The surface this nanobody covers on HypA, a hydrogenase maturation factor from Synechococcus sp., combines one face of a helix, a neighboring strand and flanking loops. Much of it is hydrophobic, with backbone groups available for hydrogen bonding.

Target sequence: MHETDMTRALIQTLRDWWQSQPGQPQIARVHLVVGQFTCVEPASLTFAYAAQTQGTFLQGSQLVIRETPLIAYCHPCGQEYKPEIGRRYACPNCGSPMEEIRSGRELKIDYIEIDYIECSTNFTPPAQPEVA

Starting nanobody: QVQLQESGGGSVQPGGSLTLSCAASGYLSRFGSLGWFRQAPGKENEGVAAIRLDNNEPTYADSVKGRFTISRDNAKDTVYLRMNSLKPEDTAIYYCASRRLYISLDDNGGYWGQGTQVTVSS

In silico complex, binder last:
Amino acid sequence: MHETDMTRALIQTLRDWWQSQPGQPQIARVHLVVGQFTCVEPASLTFAYAAQTQGTFLQGSQLVIRETPLIAYCHPCGQEYKPEIGRRYACPNCGSPMEEIRSGRELKIDYIEIDYIECSTNFTPPAQPEVA
Amino acid sequence: QVQLQESGGGSVQPGGSLTLSCAASGYLSRFGSLGWFRQAPGKENEGVAAIRLDNNEPTYADSVKGRFTISRDNAKDTVYLRMNSLKPEDTAIYYCASRRLYISLDDNGGYWGQGTQVTVSS
């Protein structure tokens, strides 16, 4: 998976959310969770994000990445273990193959930080309850 | 789900004072900012005052500067709008609106209250 394509998909997800929001908020930070088993380099993703957000509604925003470790569960041993990525995926205690992944496949927006309300902010009064 | 509840509206004579409250059901500390907006009959919605909740920095519309004060009570999860020297043109429904600082994309980034009526008449 190419970091440029992932960044494009991330930006589209943010655009869809942003277009649904009253007041078109300015996004300051995007907090992303990236698992070690995704084969995504955080530095490359951050670079692509900075390049692709120039001149857009995300101008000046920062991508903040939290990396999660690959954690598997060994059913015969009844416990979690950390596979050696690129070397050994089987349980180090009993040799059972990796079957259940508990962490490390995440690729998601955790949360975002947005701008503050000011007097010039365009909020529409609630003549109707919000329709999701 | 965050809910905002305005209170403190009512009727007052010109030159009088009222204080509006906006209580946050989801703990005020989770918001980055809160603003007061108003809509008079036959007019567009307009911003009145807003406050950043990390530093209590206020902003005001020119029409209310020097007369209205926005503040917060750190202990009570409440933002206030103190309105002095009220004029008939201040008559409107007043709404508080909030914007969360940290938002999941499956949630809204902002919320409105139900509004409270302020009437200034002789």

Residues are numbered sequentially along each chain, without an antibody numbering scheme. At the start, the binder's CDR3 lies against the target's helix around Trp17 and its strand from Ile109 to Ile114. CDR1, CDR2 and the framework meet the target's loop from Tyr116 to Pro126.

Nothing here was measured: every structure and outcome is a computed prediction. Each trial mutates the parent, meaning the best design so far, and is compared with it.

## Trial 1: D54W

D54W is worth a look, because it is predicted to impair binding severely. In the parent, Asp54 of CDR2 hydrogen bonds to the target's Tyr116 and rests against it. Tryptophan removes the carboxylate and adds a large ring system, and either change could be the problem. The variant has no reliable pose to tell us which.

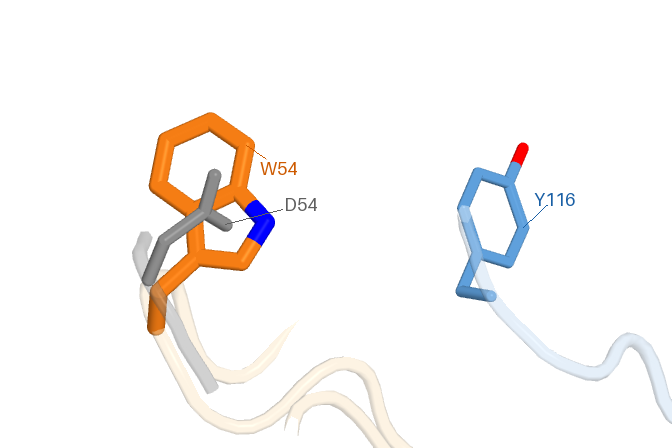
D54W near the target's Tyr116, with the old side chain in gray, the new one in orange and target residues in blue. Here and below, any dashes link polar atoms that lie close in one sampled model; the text counts only contacts that most of the models share.

## Trial 2: E57A

I'd call E57A neutral for predicted binding. Neither glutamate nor alanine at this CDR2 position keeps a consistent contact with the target, so there seems little to gain or lose. The parent keeps Glu57.

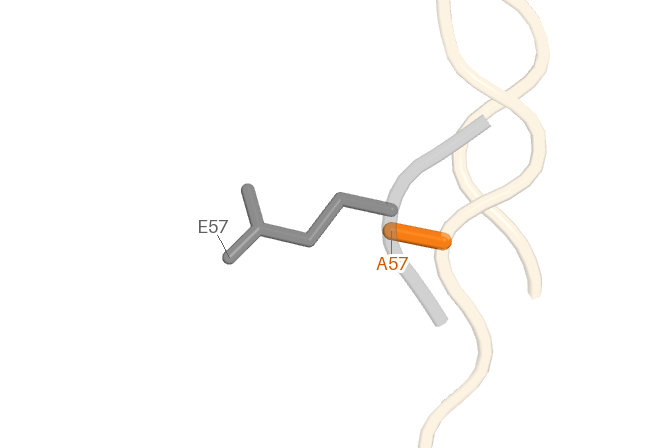
E57A, with no target residue close enough to draw.

## Trial 3: S104Y and G109D

My guess from the prediction is that S104Y with G109D weakens binding. Both are in CDR3, where Ser104 grazes the target's Trp17, Asp110 and Tyr111, and the backbone of Gly109 hydrogen bonds to the target's Gln21. The pair adds bulk and charge where the parent has very small residues. No dependable pose emerges, and the two effects can't be separated.

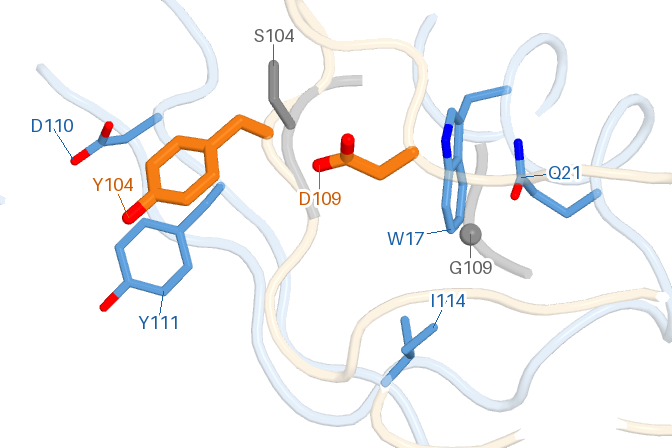
S104Y and G109D with the target's Trp17, Gln21, Asp110, Tyr111 and Ile114.

## Trial 4: L101W

With L101W in place, the binder is expected to bind worse. Leu101 in CDR3 only skims the target's strand from Ile112 to Ile114. A larger side chain might seem a way to close that gap, but the tryptophan variant cannot be placed with confidence. Its rigid ring may suit this spot poorly.

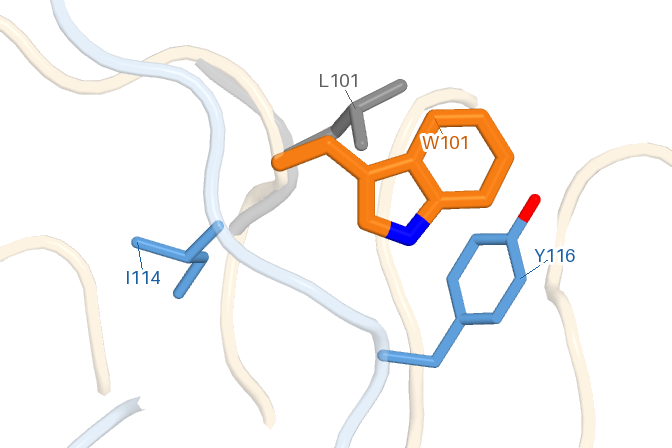
L101W beside the target's Ile114 and Tyr116.

## Trial 5: G109A

G109A gives a better predicted binder. Alanine keeps the backbone hydrogen bond to the target's Gln21 and now also nestles against Trp17 and Gln21. Nearby, the binder's Leu101 gains contact with the target's Tyr116. The methyl group probably fills a small space beside the helix, and replacing glycine may also steady CDR3. This design becomes the parent.

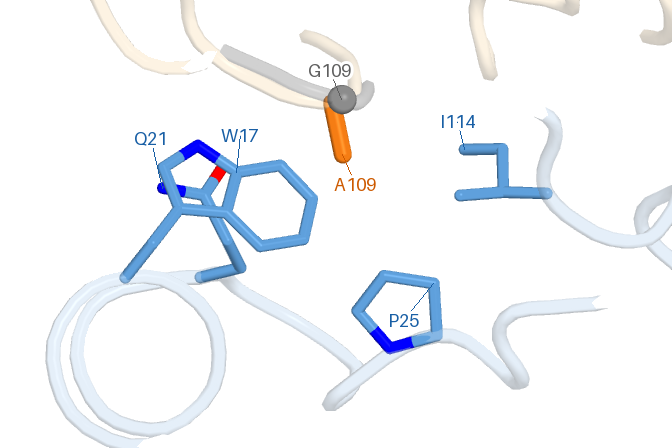
G109A among the target's Trp17, Gln21, Pro25 and Ile114.

## Trial 6: A109Y

A109Y deserves a look, because it sharply impairs predicted binding. Alanine fits against the target's Trp17 and Gln21, whereas tyrosine leaves the binder without a convincing pose. A space that welcomes a methyl group may not take a ring without rearrangement. Ala109 stays.

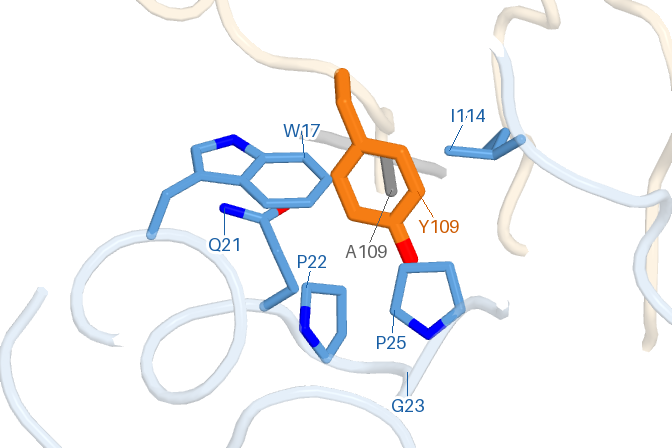
A109Y with the target's Trp17, Gln21, Pro22, Gly23, Pro25 and Ile114.

## Trial 7: S33F and R52V

I'd call S33F with R52V a clear loser, with a large predicted drop in binding. Ser33 in CDR1 touches the target's Tyr116 and Ile117 and hydrogen bonds to the Ile117 backbone. Arg52 in CDR2 lies against the same Tyr116 and hydrogen bonds to it. Neither new side chain can hydrogen bond, and no trustworthy pose remains, though either mutation could be responsible.

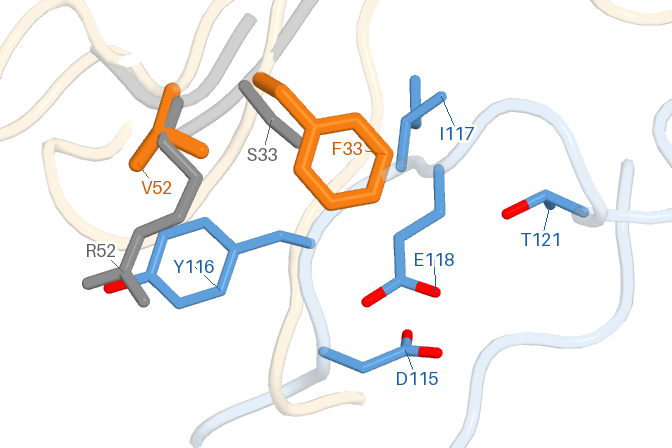
S33F and R52V laid onto the parent's pose, with the target's Asp115 to Glu118 and Thr121.

## Trial 8: R99L

Going by the prediction, my guess is that R99L greatly weakens binding. Arg99 in CDR3 forms a salt bridge with the target's Asp115 and also lies against Pro25, Ile114 and Ile117. Leucine is greasy enough for those hydrophobic neighbors, but it is shorter and has no polar tip. The pose becomes uncertain, which suggests that this position needs reach, polar bonding or both.

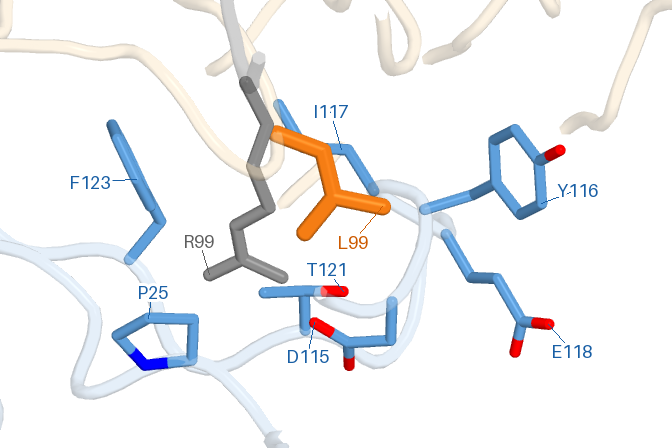
R99L laid onto the parent's pose, with the target's Pro25, Asp115 to Glu118, Thr121 and Phe123.

## Trial 9: R100L

With R100L in place, the binder plausibly binds better, according to the prediction. Arg100 in CDR3 only brushes the target's Ile114, and leucine makes no lasting contact at all. The binder's Arg99 gains a hydrogen bond to the backbone of the target's Asp115. Meanwhile, its Leu101 loses a backbone hydrogen bond with the target's Ile114 and contact with Tyr116, and its Ala109 stops packing against the target's Gln21.

These contacts don't explain the gain, which may come from how CDR3 holds its shape. Leu100 joins Ala109 in the parent.

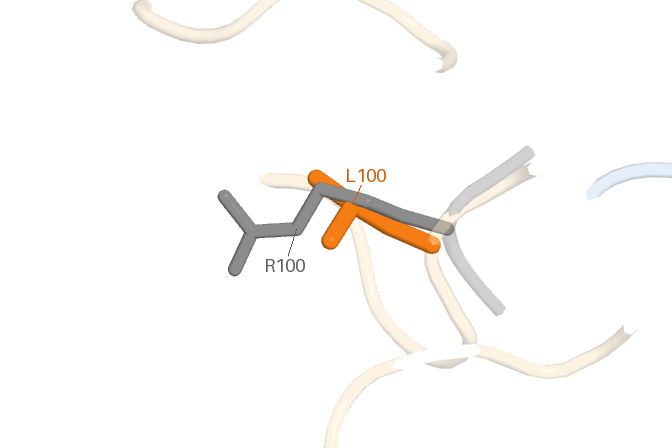
R100L, with no target residue near enough to show.

## Trial 10: A97F

A97F makes a much worse predicted binder. Ala97, at the base of CDR3, touches the target's Phe123, and phenylalanine does too. The binder's Ala109 regains contact with the target's Gln21, but in the framework Phe37 loses the target's Ile117 and Tyr95 loses Pro125. The ring finds no new partner and may wedge the target's loop away from the framework.

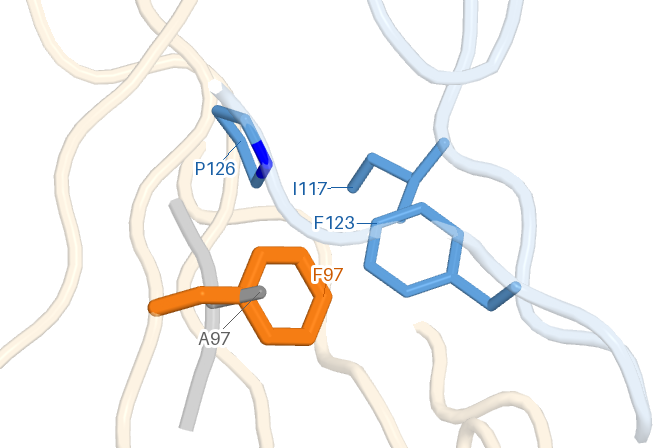
A97F near the target's Ile117, Phe123 and Pro126.

## Trial 11: G35L

G35L merits a look, because it is expected to impair binding. Gly35 in CDR1 hardly reaches the target's Ile117, while leucine presses against Ile117, Cys119 and Phe123. However, the binder's Phe37 and Ala50 both lose the target's Ile117, and its Asn45 loses Pro125. Fresh contacts with the target's Tyr116, Cys119 and Pro125 apparently don't compensate. Glycine may be leaving room for the target's Ile117 to settle in.

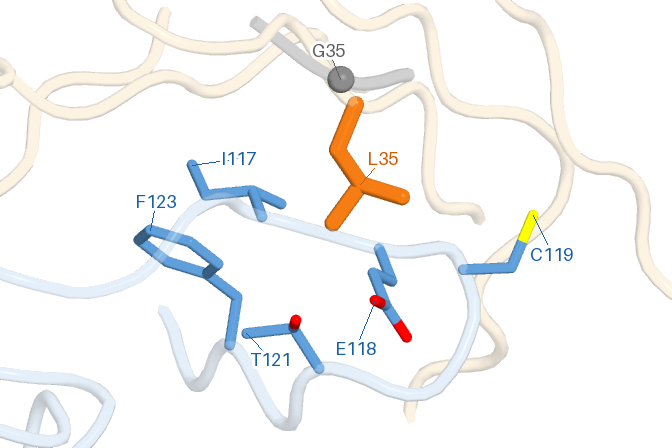
G35L with the target's Ile117, Glu118, Cys119, Thr121 and Phe123.

## Trial 12: S33R

I'd call S33R a heavy loser for predicted binding. Here the binder's Ser33 changes alone, giving up the small hydroxyl side chain that sits by the target's Tyr116 and hydrogen bonds to the Ile117 backbone. Arginine is also polar, but is probably too long for such a close approach. The variant finds no reliable pose.

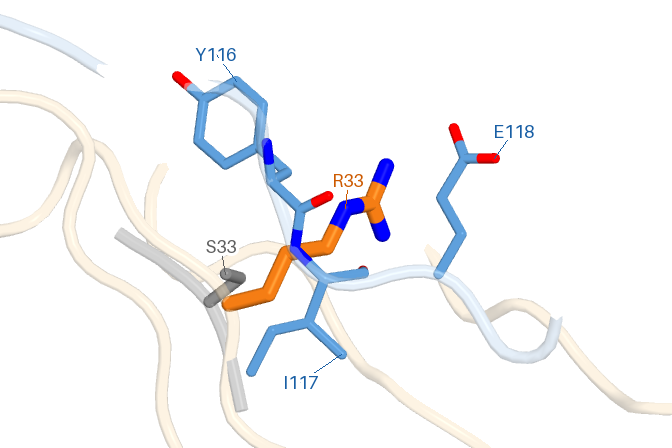
S33R laid onto the parent's pose, beside the target's Tyr116, Ile117 and Glu118.

## Trial 13: L34R and D107M

My guess is that L34R with D107M weakens binding a great deal, as modelled. Leu34 in CDR1 scarcely touches the target's Ile117, and Asp107 in CDR3 hydrogen bonds through its backbone to the target's Trp17. Position 34 of this binder may point into its core, where a charge would be costly, and its aspartate may help shape CDR3. Without a credible pose or single mutants, the cause stays open.

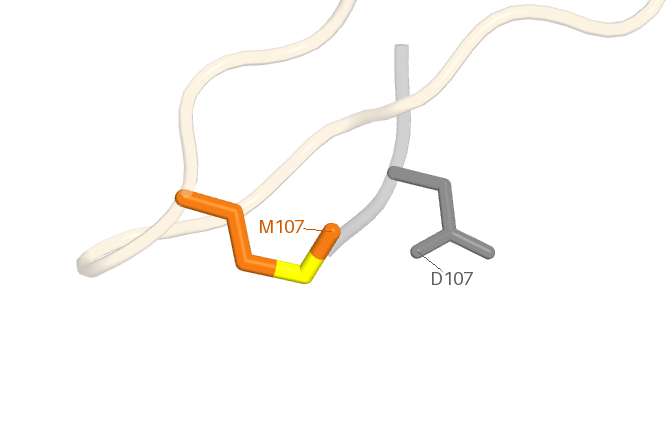
D107M laid onto the parent's pose, with no target residue close enough to draw.

## Trial 14: R52W and L101Y

With R52W and L101Y in place, the binder is predicted to bind far worse. In this parent, Arg52 leans on the target's Tyr116, and Leu101 just grazes the target's Ile112 and Glu113. Both flexible side chains become rigid aromatics, and the pose is no longer well defined. That echoes L101W, though R52W may contribute as much or more.

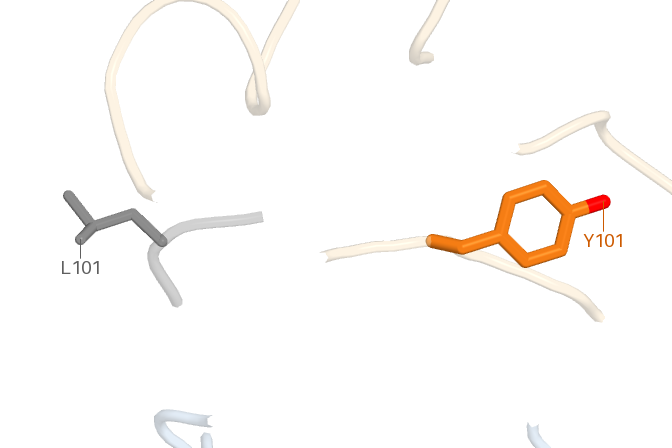
L101Y laid onto the parent's pose, with no target residue within drawing range.

## Trial 15: S33V and A109Y

S33V with A109Y gives a worse predicted binder. Val33 touches the target's Ile117, Cys119 and Phe123, but lacks serine's hydrogen bond to the Ile117 backbone. Tyr109 keeps the backbone bond to the target's Gln21 and spreads across Trp17, Gln21, Pro25 and Ile114.

The pose shifts and, despite some gains elsewhere, the binder's Phe37 loses the target's Ile117, while its Asn45 loses Pro125 and the bond to the Phe123 backbone. Tyrosine can evidently fit at 109 in this setting, but the pair seems to gain packing at the expense of the framework's grip.

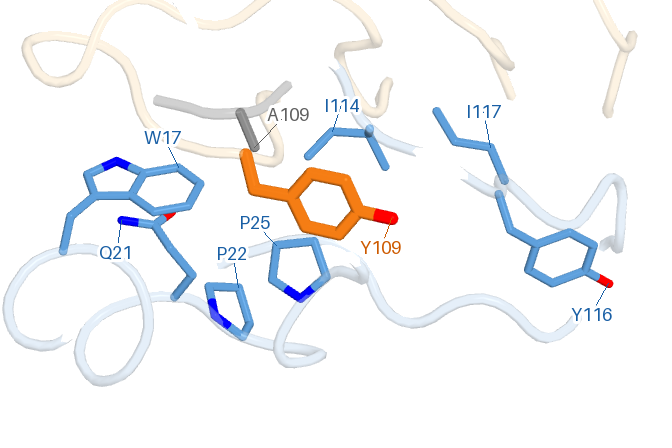
A109Y with the target's Trp17, Gln21, Pro22, Pro25, Ile114, Tyr116 and Ile117.

## Trial 16: R99Y and L101R

R99Y with L101R is worth a look, because it improves predicted binding. Tyr99 gives up arginine's bonds to the target's Asp115, keeps Ile114 and Ile117, and adds Pro25 and Phe123. It also hydrogen bonds to the backbone of the target's Pro22 and Gln24. Arg101 pairs backbone to backbone with the target's Ile114, as Leu101 did in an earlier parent.

Elsewhere, the binder's Asp54 packs against the target's Tyr116 and its Thr59 meets Glu118 and Cys119, while its Ser33 stops packing against Ile117. The salt bridge is therefore dispensable here. Tyrosine offers the reach and polar tip that leucine lacked, though neither mutation can be credited alone. Both enter the parent.

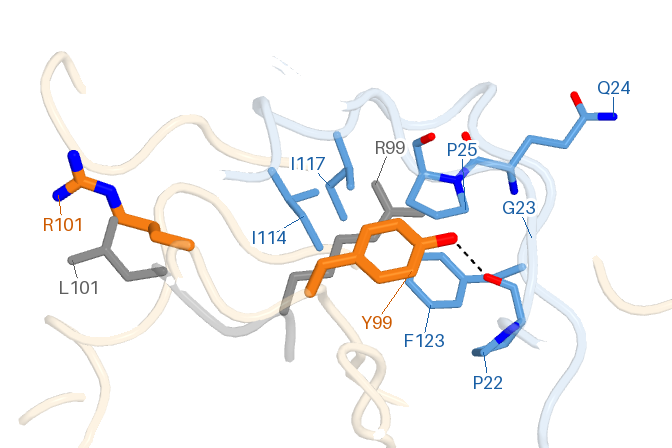
R99Y and L101R with the target's Pro22 to Pro25, Ile114, Ile117 and Phe123.

## Trial 17: S33R

On this parent, I'd call S33R a loser for predicted binding, by a wide margin. Arginine still touches the target's Tyr116 and reaches Phe123, but the hydrogen bond to the Ile117 backbone disappears. The binder shifts, its Phe37 and Ala50 lose the target's Ile117, and its Asn45 loses the bond to the Phe123 backbone. As in trial 12, a long side chain seems incompatible with this snug site, so Ser33 stays.

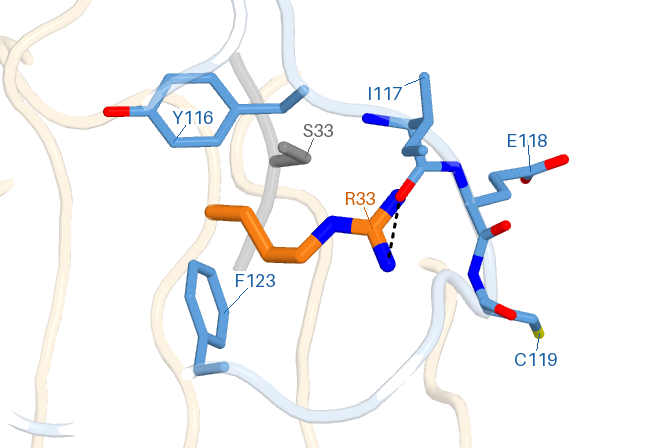
S33R with the target's Tyr116 to Cys119 and Phe123.

## What this target wants

The best design comes from trial 16 and carries R99Y, R100L, L101R and G109A. It is predicted to bind far better than the starting nanobody, with moderate confidence in the modelled interface.

Final nanobody: QVQLQESGGGSVQPGGSLTLSCAASGYLSRFGSLGWFRQAPGKENEGVAAIRLDNNEPTYADSVKGRFTISRDNAKDTVYLRMNSLKPEDTAIYYCASYLRYISLDDNAGYWGQGTQVTVSS

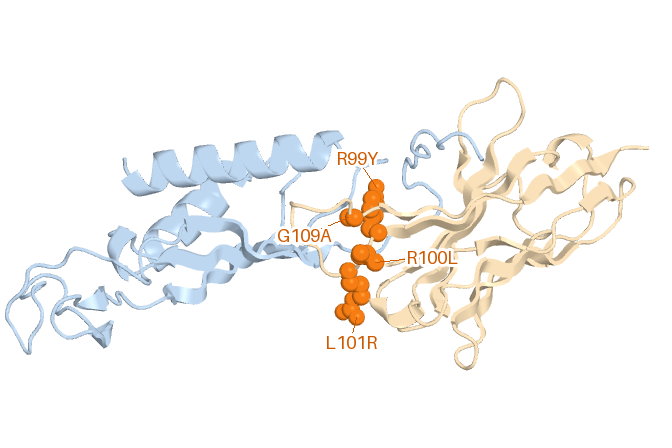
The final complex, with the target in pale blue, the binder in pale orange and side chains that differ from the start as orange spheres.

Along the target's helix and strand, the predictions favor hydrophobic packing supported by backbone hydrogen bonds. The binder's Tyr102, Ile103 and Leu105, never varied here, cover the target's Leu14, Trp17, Ile109 and Tyr111 to Ile114. At binder position 109, alanine does best beside the target's Trp17. Position 99 appears to want a long side chain with a polar tip, and tyrosine, tested together with Arg101, links the target's Pro22 to Pro25 loop with Ile114, Ile117 and Phe123. Leucine is preferred to arginine at 100, for reasons the contacts leave unclear.

Along the target's loop from Tyr116 to Pro126, the predictions favor a close fit. That means Ser33 bonding to the target's Ile117 backbone, Asp54 and probably Arg52 at its Tyr116, and small residues at 35 and 97. These appear to let the framework's Phe37, Asn45 and Trp112 hold the rest of the loop. The predictions argue against added bulk at binder positions 33, 35, 54 and 97, aromatic rings at 101 or 109, and new packing that costs the binder its hold on the target's Ile117.